Antibody Mutations Against a Cupin Barrel Protein

The target is a Cupin 2 conserved barrel domain-containing protein from the Patescibacteria group.

Target sequence: MKLHKKFNHDLPGVHVWGERGEVDIRINFGTFRAGEVFHPDPKHYHNDRTTYFCVLDGMLIVEVEGKEIIVNQDAMLEVSSMEVYRTIGVGGQGCIFVVIGSHNKPSRIVVEN

Starting antibody Fv, numbered sequentially along each chain: VH: EVQLQQSGPELVKPGASVKMSCKASGYTLTSYDIHWVKQKPGQGLEWIGYIDPKNGNTKYNEKFKGKATLTSDKSSSTAYMELSSLTSEDSAVYYCARGQSFEYWGQGTLVTVSA VL: DIVMTQSPATLSVTPGDRVSLSCRASQSIGKYLHWYRQKSHESPRLLIKYVNVRMSGIPSRFSGSGSGSDFTLSINSVEPEDVGVYYCQNADQDSSTFGSGTKLEIK

All structures and effects described here are computed predictions, scored where the proteins meet, rather than measurements.

What happens when the starting design takes light-chain Y32I and Y50R? The candidate is far inferior by the score and cannot be placed reliably on the target. Light-chain Y32 originally rests on target I70, while Y50, in CDR-L2, lies across target M59, I61, E68 and I70 and hydrogen-bonds to E68. Arginine could pair with that glutamate, but probably suits the hydrophobic residues around it poorly. Either mutation may contribute, and the start remains the working design.

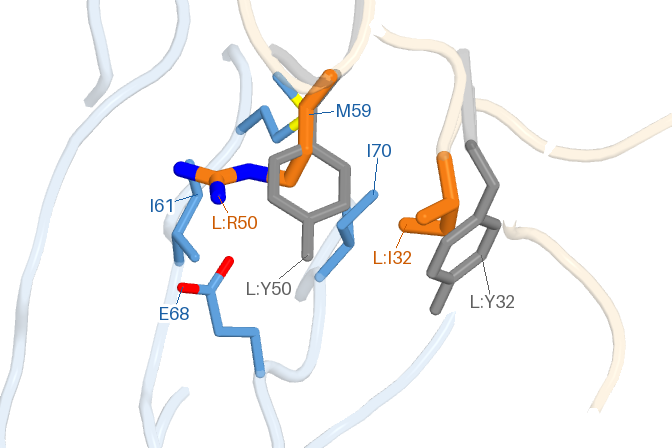
Light-chain Y50R and Y32I, overlaid on the earlier pose by target M59, I61, E68 and I70, with old side chains gray, new ones orange and target residues blue. Throughout, dashed lines are the polar contacts of just the one model drawn; the text goes by what most predictions agree on, which may be fewer bonds.

How do heavy-chain T28N and D33E, both in CDR-H1, compare? The score is essentially unchanged. Glutamate keeps the salt bridge that aspartate makes with target K67, while asparagine gives up threonine's hydrogen bond to the backbone of target N113 and only grazes that residue. This suggests that the hydrogen bond is dispensable and that either acid can serve here. Neither mutation is kept.

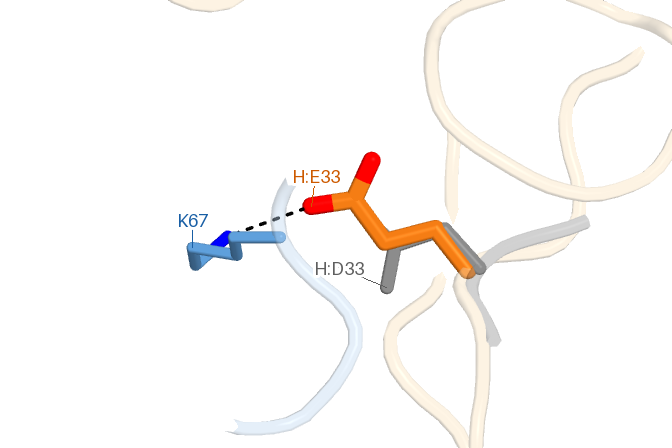
Heavy-chain D33E with target K67.

What follows from heavy-chain Q100K with light-chain N52S? The pair is predicted to impair binding severely, leaving no dependable pose. Heavy-chain Q100, in CDR-H3, leans on target K67 and hydrogen-bonds to the backbone of E68, so a lysine there could be repelled by K67. Light-chain N52 hydrogen-bonds to the target loop at G92, which the shorter serine may reach less well. This candidate cannot separate the two effects.

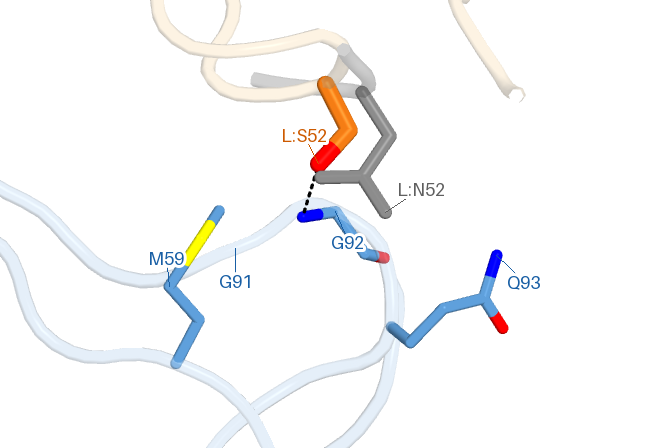
Light-chain N52S near target M59, G91, G92 and Q93.

And heavy-chain S101I with light-chain N52L? This candidate also is far inferior by the score, and its position on the target is uncertain. Heavy-chain S101 hydrogen-bonds to target E68, and light-chain N52 to the backbone of target G92. Neither replacement side chain can form hydrogen bonds, a plausible reason for the loss.

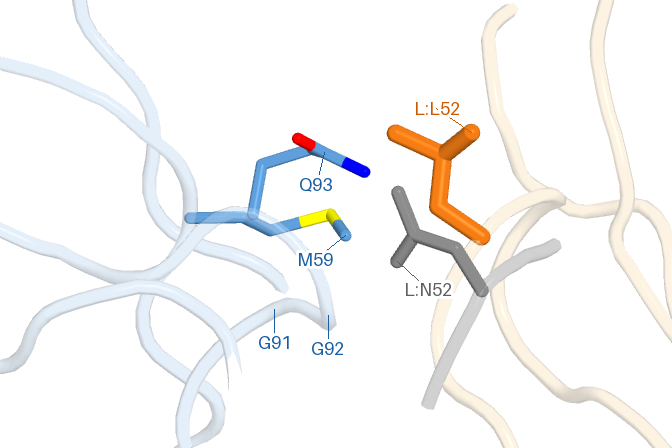
Light-chain N52L beside target M59, G91, G92 and Q93.

What does heavy-chain Q100N do alone? It is predicted to improve binding. Asparagine retains the contact with target K67 and the hydrogen bond to the E68 backbone, and now packs against E68 as well. The same amide on a side chain one carbon shorter seems to sit more snugly along this strand. The candidate becomes the working design.

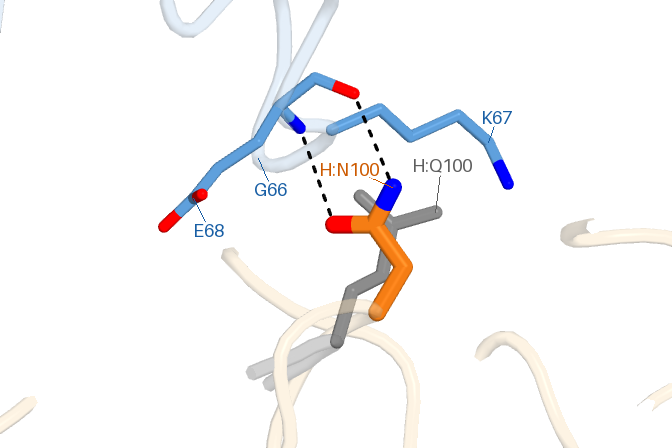
Heavy-chain Q100N with target G66, K67 and E68.

How does light-chain Y32F, in CDR-L1, fare? It is inferior by the score. The ring still lies on target I70, and the lost hydroxyl had no evident hydrogen bond to the target, so the local contacts do not explain the drop. Elsewhere, heavy-chain E103 now sits close to target E68, and repulsion between these acids may contribute. Tyrosine stays.

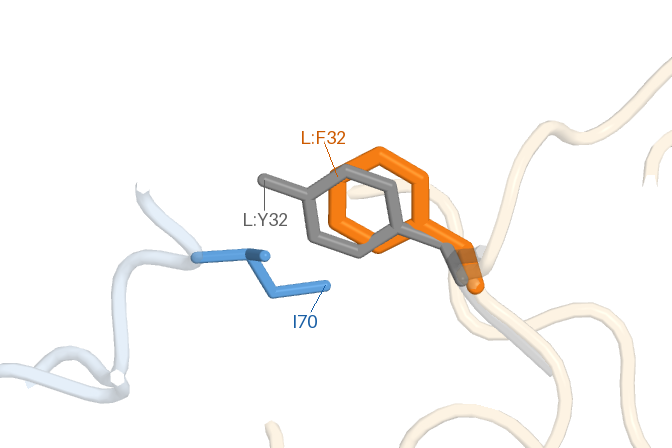
Light-chain Y32F with target I70.

What if heavy-chain S31N is combined with heavy-chain N100Q? The prediction is that binding is greatly impaired. Both residues at position 31 merely skim target K43, E65 and G66, with asparagine also brushing N113. The restored glutamine keeps its hydrogen bond to the target E68 backbone but lacks asparagine's packing on K67 and E68. That looser fit is a likely factor, though S31N may share the cost.

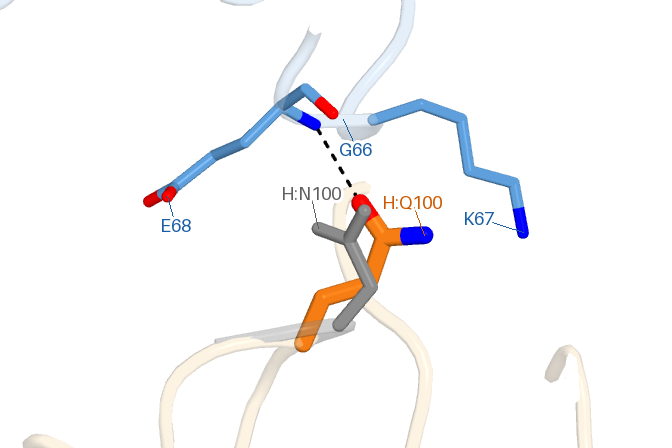
Heavy-chain N100Q beside target G66, K67 and E68.

What comes of light-chain Y32K together with light-chain N52D? The candidate is superior by the score. Lysine makes only faint contact with target I70, where tyrosine packed. Aspartate, nearly the same shape as asparagine, preserves both the packing on target G92 and the hydrogen bond to its backbone. These contacts do not account for the gain, and neither mutation can be credited alone, but a ring at light-chain 32 appears optional. Both enter the working design.

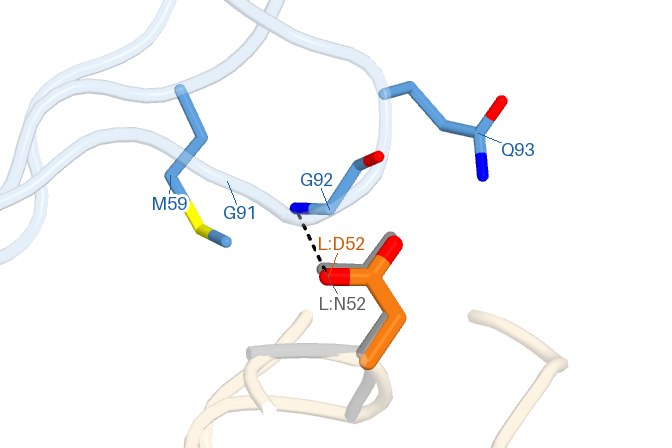
Light-chain N52D with target M59, G91, G92 and Q93.

How does this design respond to heavy-chain Y27W and light-chain D52L? By the score, the result is far inferior. Tryptophan, like the tyrosine before it, hardly meets target N113. Leucine loses the hydrogen bond and packing at target G92 and rests on Q93 instead, while light-chain K31 loses its contact with target M59. The clearer disruption is at light-chain 52, suggesting that the exposed loop backbone favors a polar partner.

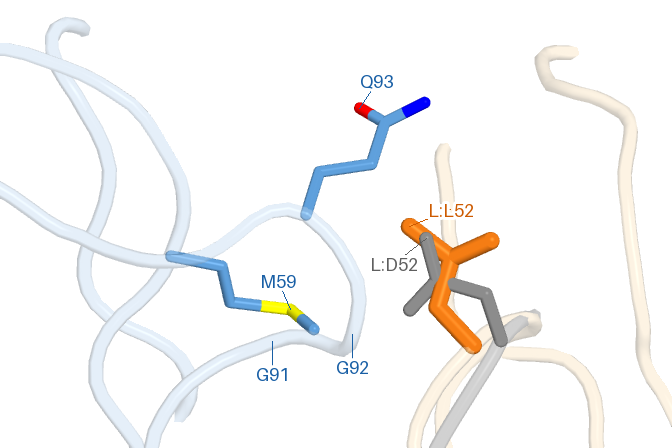
Light-chain D52L near target M59, G91, G92 and Q93.

What about the neighboring light-chain mutations D52W and V53N? They are predicted to impair binding heavily. Tryptophan, like leucine, trades target G92 for Q93. Asparagine at 53 still touches target G91 and gains hydrogen bonds to the backbones of V90 and G92, but gives up valine's packing on I61. The new bonds apparently cannot repay the loss of that hydrophobic contact and of the aspartate's hold on the loop.

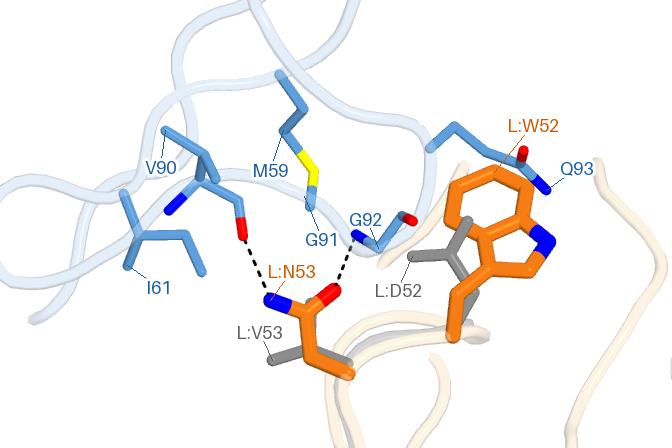
Light-chain V53N and D52W with target M59, I61, V90, G91, G92 and Q93.

Where do heavy-chain Y27A and N100Y lead? The candidate is much inferior by the score. Position 27 remains marginal to target N113. Tyrosine at 100 packs on target K67 and E68 but lacks the hydrogen bond to the E68 backbone. Other contacts go too: heavy-chain Y32 with target K43, heavy-chain D33 with target K67, and light-chain Y50 with target M59. The bulky new ring may unsettle the interface, although removing Y27 could also reshape CDR-H1.

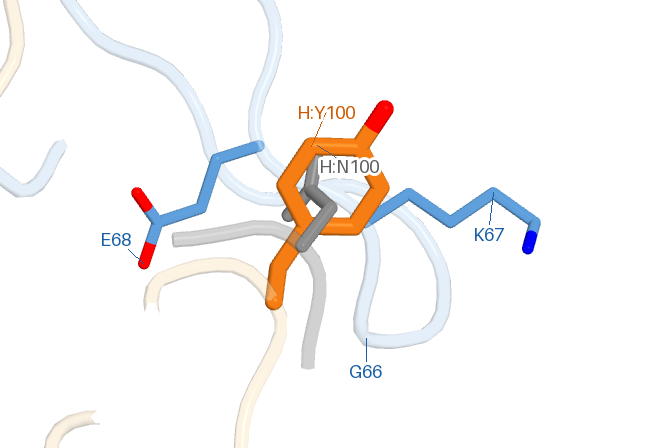
Heavy-chain N100Y with target G66, K67 and E68.

What is the effect of heavy-chain N100Q by itself? It is predicted to impair binding. Glutamine keeps the K67 contact and the backbone hydrogen bond to target E68, but no longer packs on E68. Heavy-chain T28 gains a backbone hydrogen bond with target N113, while light-chain Y50 leaves target M59 and light-chain V53 leaves I61 and G91. The extra carbon seems to shift the whole antibody, and asparagine stays.

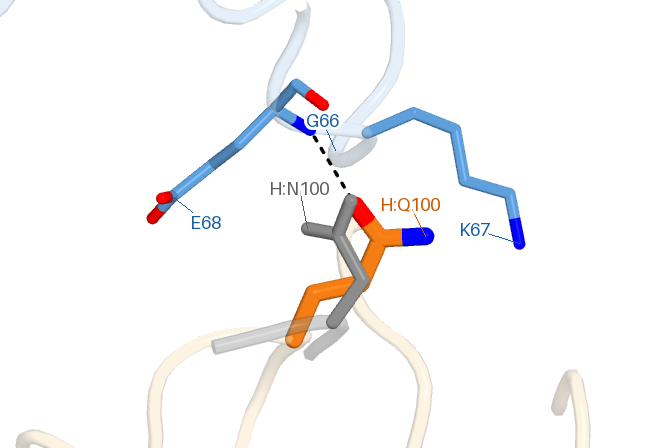
Heavy-chain N100Q alongside target G66, K67 and E68.

How does light-chain Y50G turn out? It is far inferior by the score, with no trustworthy model of the complex. Glycine has no side chain to cover target M59, I61 and I70 or to bond with E68, and it may also loosen CDR-L2. Since this is the only mutation, it marks light-chain 50 as a likely anchor.

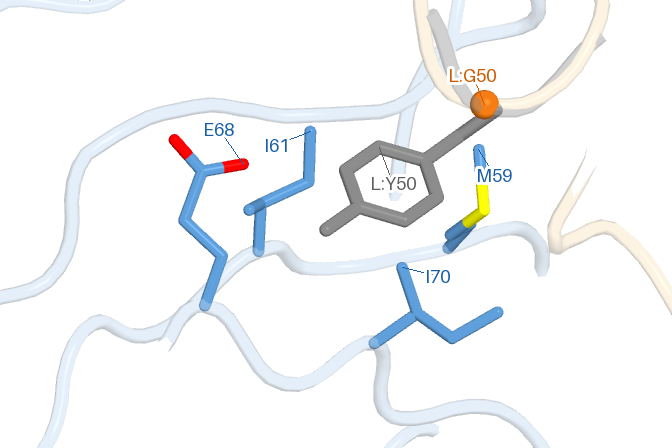
Light-chain Y50G, overlaid on the earlier pose, with target M59, I61, E68 and I70.

What do heavy-chain N100S and light-chain K49Y do together? A severe impairment of binding is predicted, and the pose is unresolved. Light-chain K49, though a framework residue, forms a salt bridge with target E68 that neutral tyrosine cannot replace. Serine may be too short to reproduce the packing and backbone hydrogen bond of heavy-chain N100. Both mutations thus disturb partners of E68, and their shares are unknown.

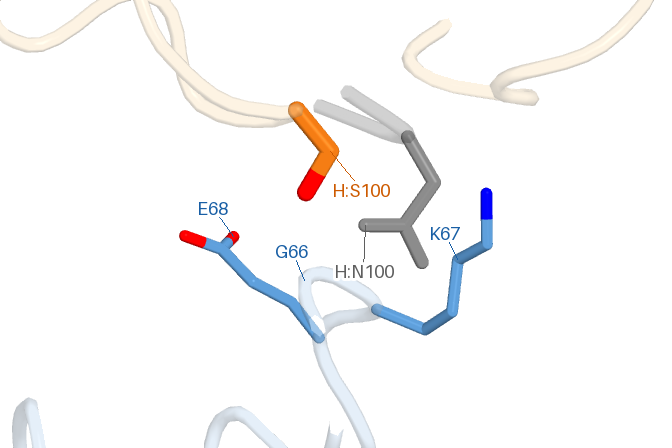
Heavy-chain N100S near target G66, K67 and E68.

What is the outcome for heavy-chain N100K alone? The candidate is far inferior by the score and has no reliable placement. Asparagine fits against target K67 and E68, whereas lysine brings a long, positively charged side chain next to K67. Repulsion and excess length are both plausible causes, and lysine here could suffice to explain the earlier result for heavy-chain Q100K with light-chain N52S.

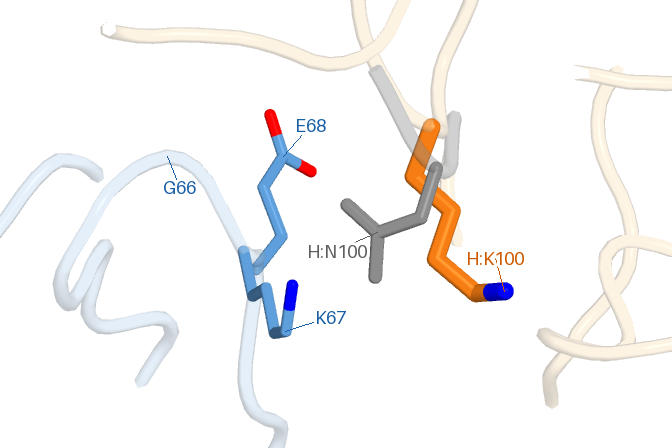
Heavy-chain N100K beside target G66, K67 and E68.

How do heavy-chain D33E and N100Y behave as a pair? They are predicted to impair binding. Tyrosine again packs on target K67 and E68 without the backbone hydrogen bond, and glutamate at 33 holds no lasting target contact. Glutamate kept the K67 salt bridge earlier, and both candidates with Y100 lose it, so the ring is the likelier cause.

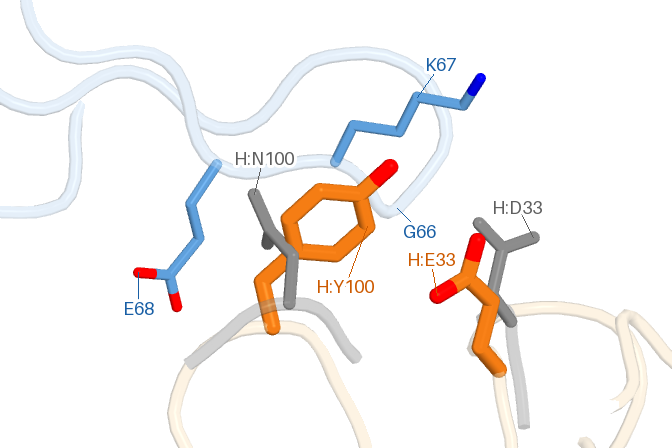
Heavy-chain N100Y and D33E with target G66, K67 and E68.

What results from heavy-chain S101T with light-chain D52G? The score rates this candidate inferior. Threonine packs on target E68, just as serine does in the working design. Glycine loses aspartate's hydrogen bond to the target G92 backbone and scarcely reaches that residue. This is the more evident loss, though the added methyl at heavy-chain 101 may also matter. Both mutations are set aside.

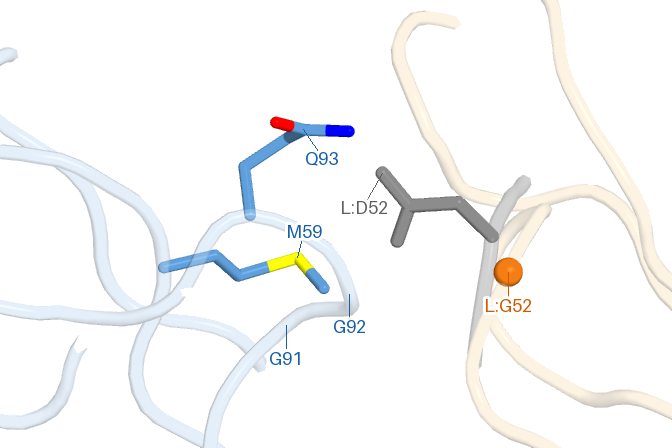
Light-chain D52G with target M59, G91, G92 and Q93.

What happens with light-chain Y50F and V53F? The pair is predicted to improve binding. Phenylalanine at 50 gives up the hydrogen bond to target E68 but still covers M59, I61, E68 and I70, suggesting that the ring matters more than the hydroxyl. Phenylalanine at 53 keeps target I61 and exchanges G91 for G89 and V90. Broader hydrophobic coverage may explain the gain, though neither mutation is tested alone. Both join the working design.

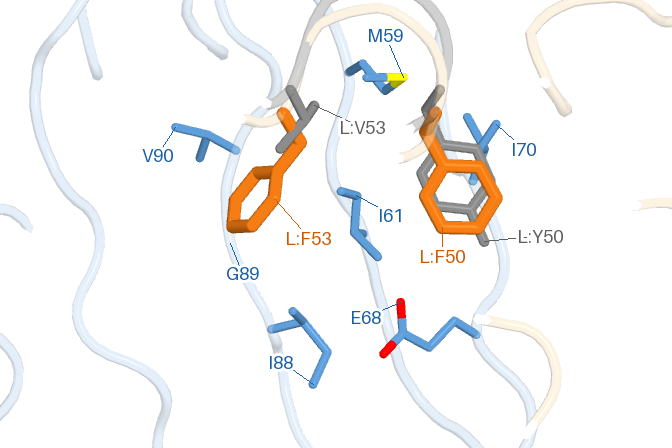
Light-chain Y50F and V53F with target M59, I61, E68, I70, I88, G89 and V90.

This is the best design of the series, far superior to the start by the score and with a confidently predicted interface. It carries heavy-chain Q100N and light-chain Y32K, Y50F, N52D and V53F.

Final sequence: VH: EVQLQQSGPELVKPGASVKMSCKASGYTLTSYDIHWVKQKPGQGLEWIGYIDPKNGNTKYNEKFKGKATLTSDKSSSTAYMELSSLTSEDSAVYYCARGNSFEYWGQGTLVTVSA VL: DIVMTQSPATLSVTPGDRVSLSCRASQSIGKKLHWYRQKSHESPRLLIKFVDFRMSGIPSRFSGSGSGSDFTLSINSVEPEDVGVYYCQNADQDSSTFGSGTKLEIK

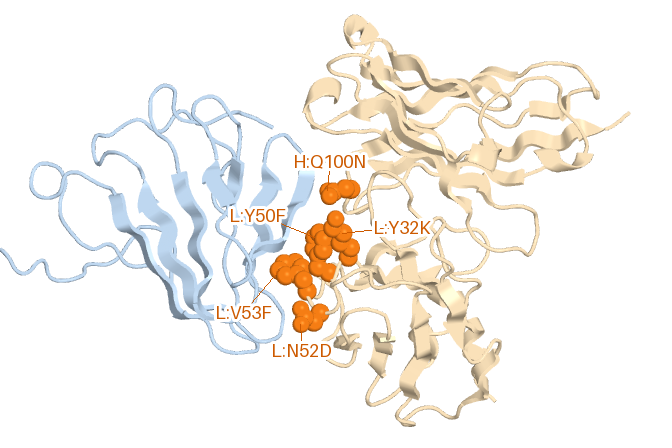
The whole final complex, with the target pale blue, the antibody pale orange and side chains that differ from the start as orange spheres.

The predictions favor aromatic rings on the target's hydrophobic surface: light-chain F50 over M59, I61 and I70, and light-chain F53 over I61, G89 and V90. Between them, light-chain 52 is best served by a compact polar side chain, aspartate or asparagine, that hydrogen-bonds to the backbone of target G92. Light-chain 32 need not be aromatic, at least when lysine there accompanies D52.

On the target's charged stretch, the predictions favor asparagine at heavy-chain 100, packed against K67 and E68 and bonded to the E68 backbone. Complementary charges surround it, with light-chain K49 facing target E68, heavy-chain D33 facing K67 and heavy-chain K54 facing E65, while heavy-chain Y32 hydrogen-bonds to target K43 and E63. These last two antibody residues are never mutated, so their importance is inferred from the structures alone.

The predictions disfavor removing the ring at light-chain 50 and placing lysine or the longer glutamine at heavy-chain 100. On the less certain evidence of paired mutations, they also argue against tyrosine or serine at heavy-chain 100, bulky hydrophobic residues or glycine at light-chain 52, a polar residue at light-chain 53, and losing the charge at light-chain 49.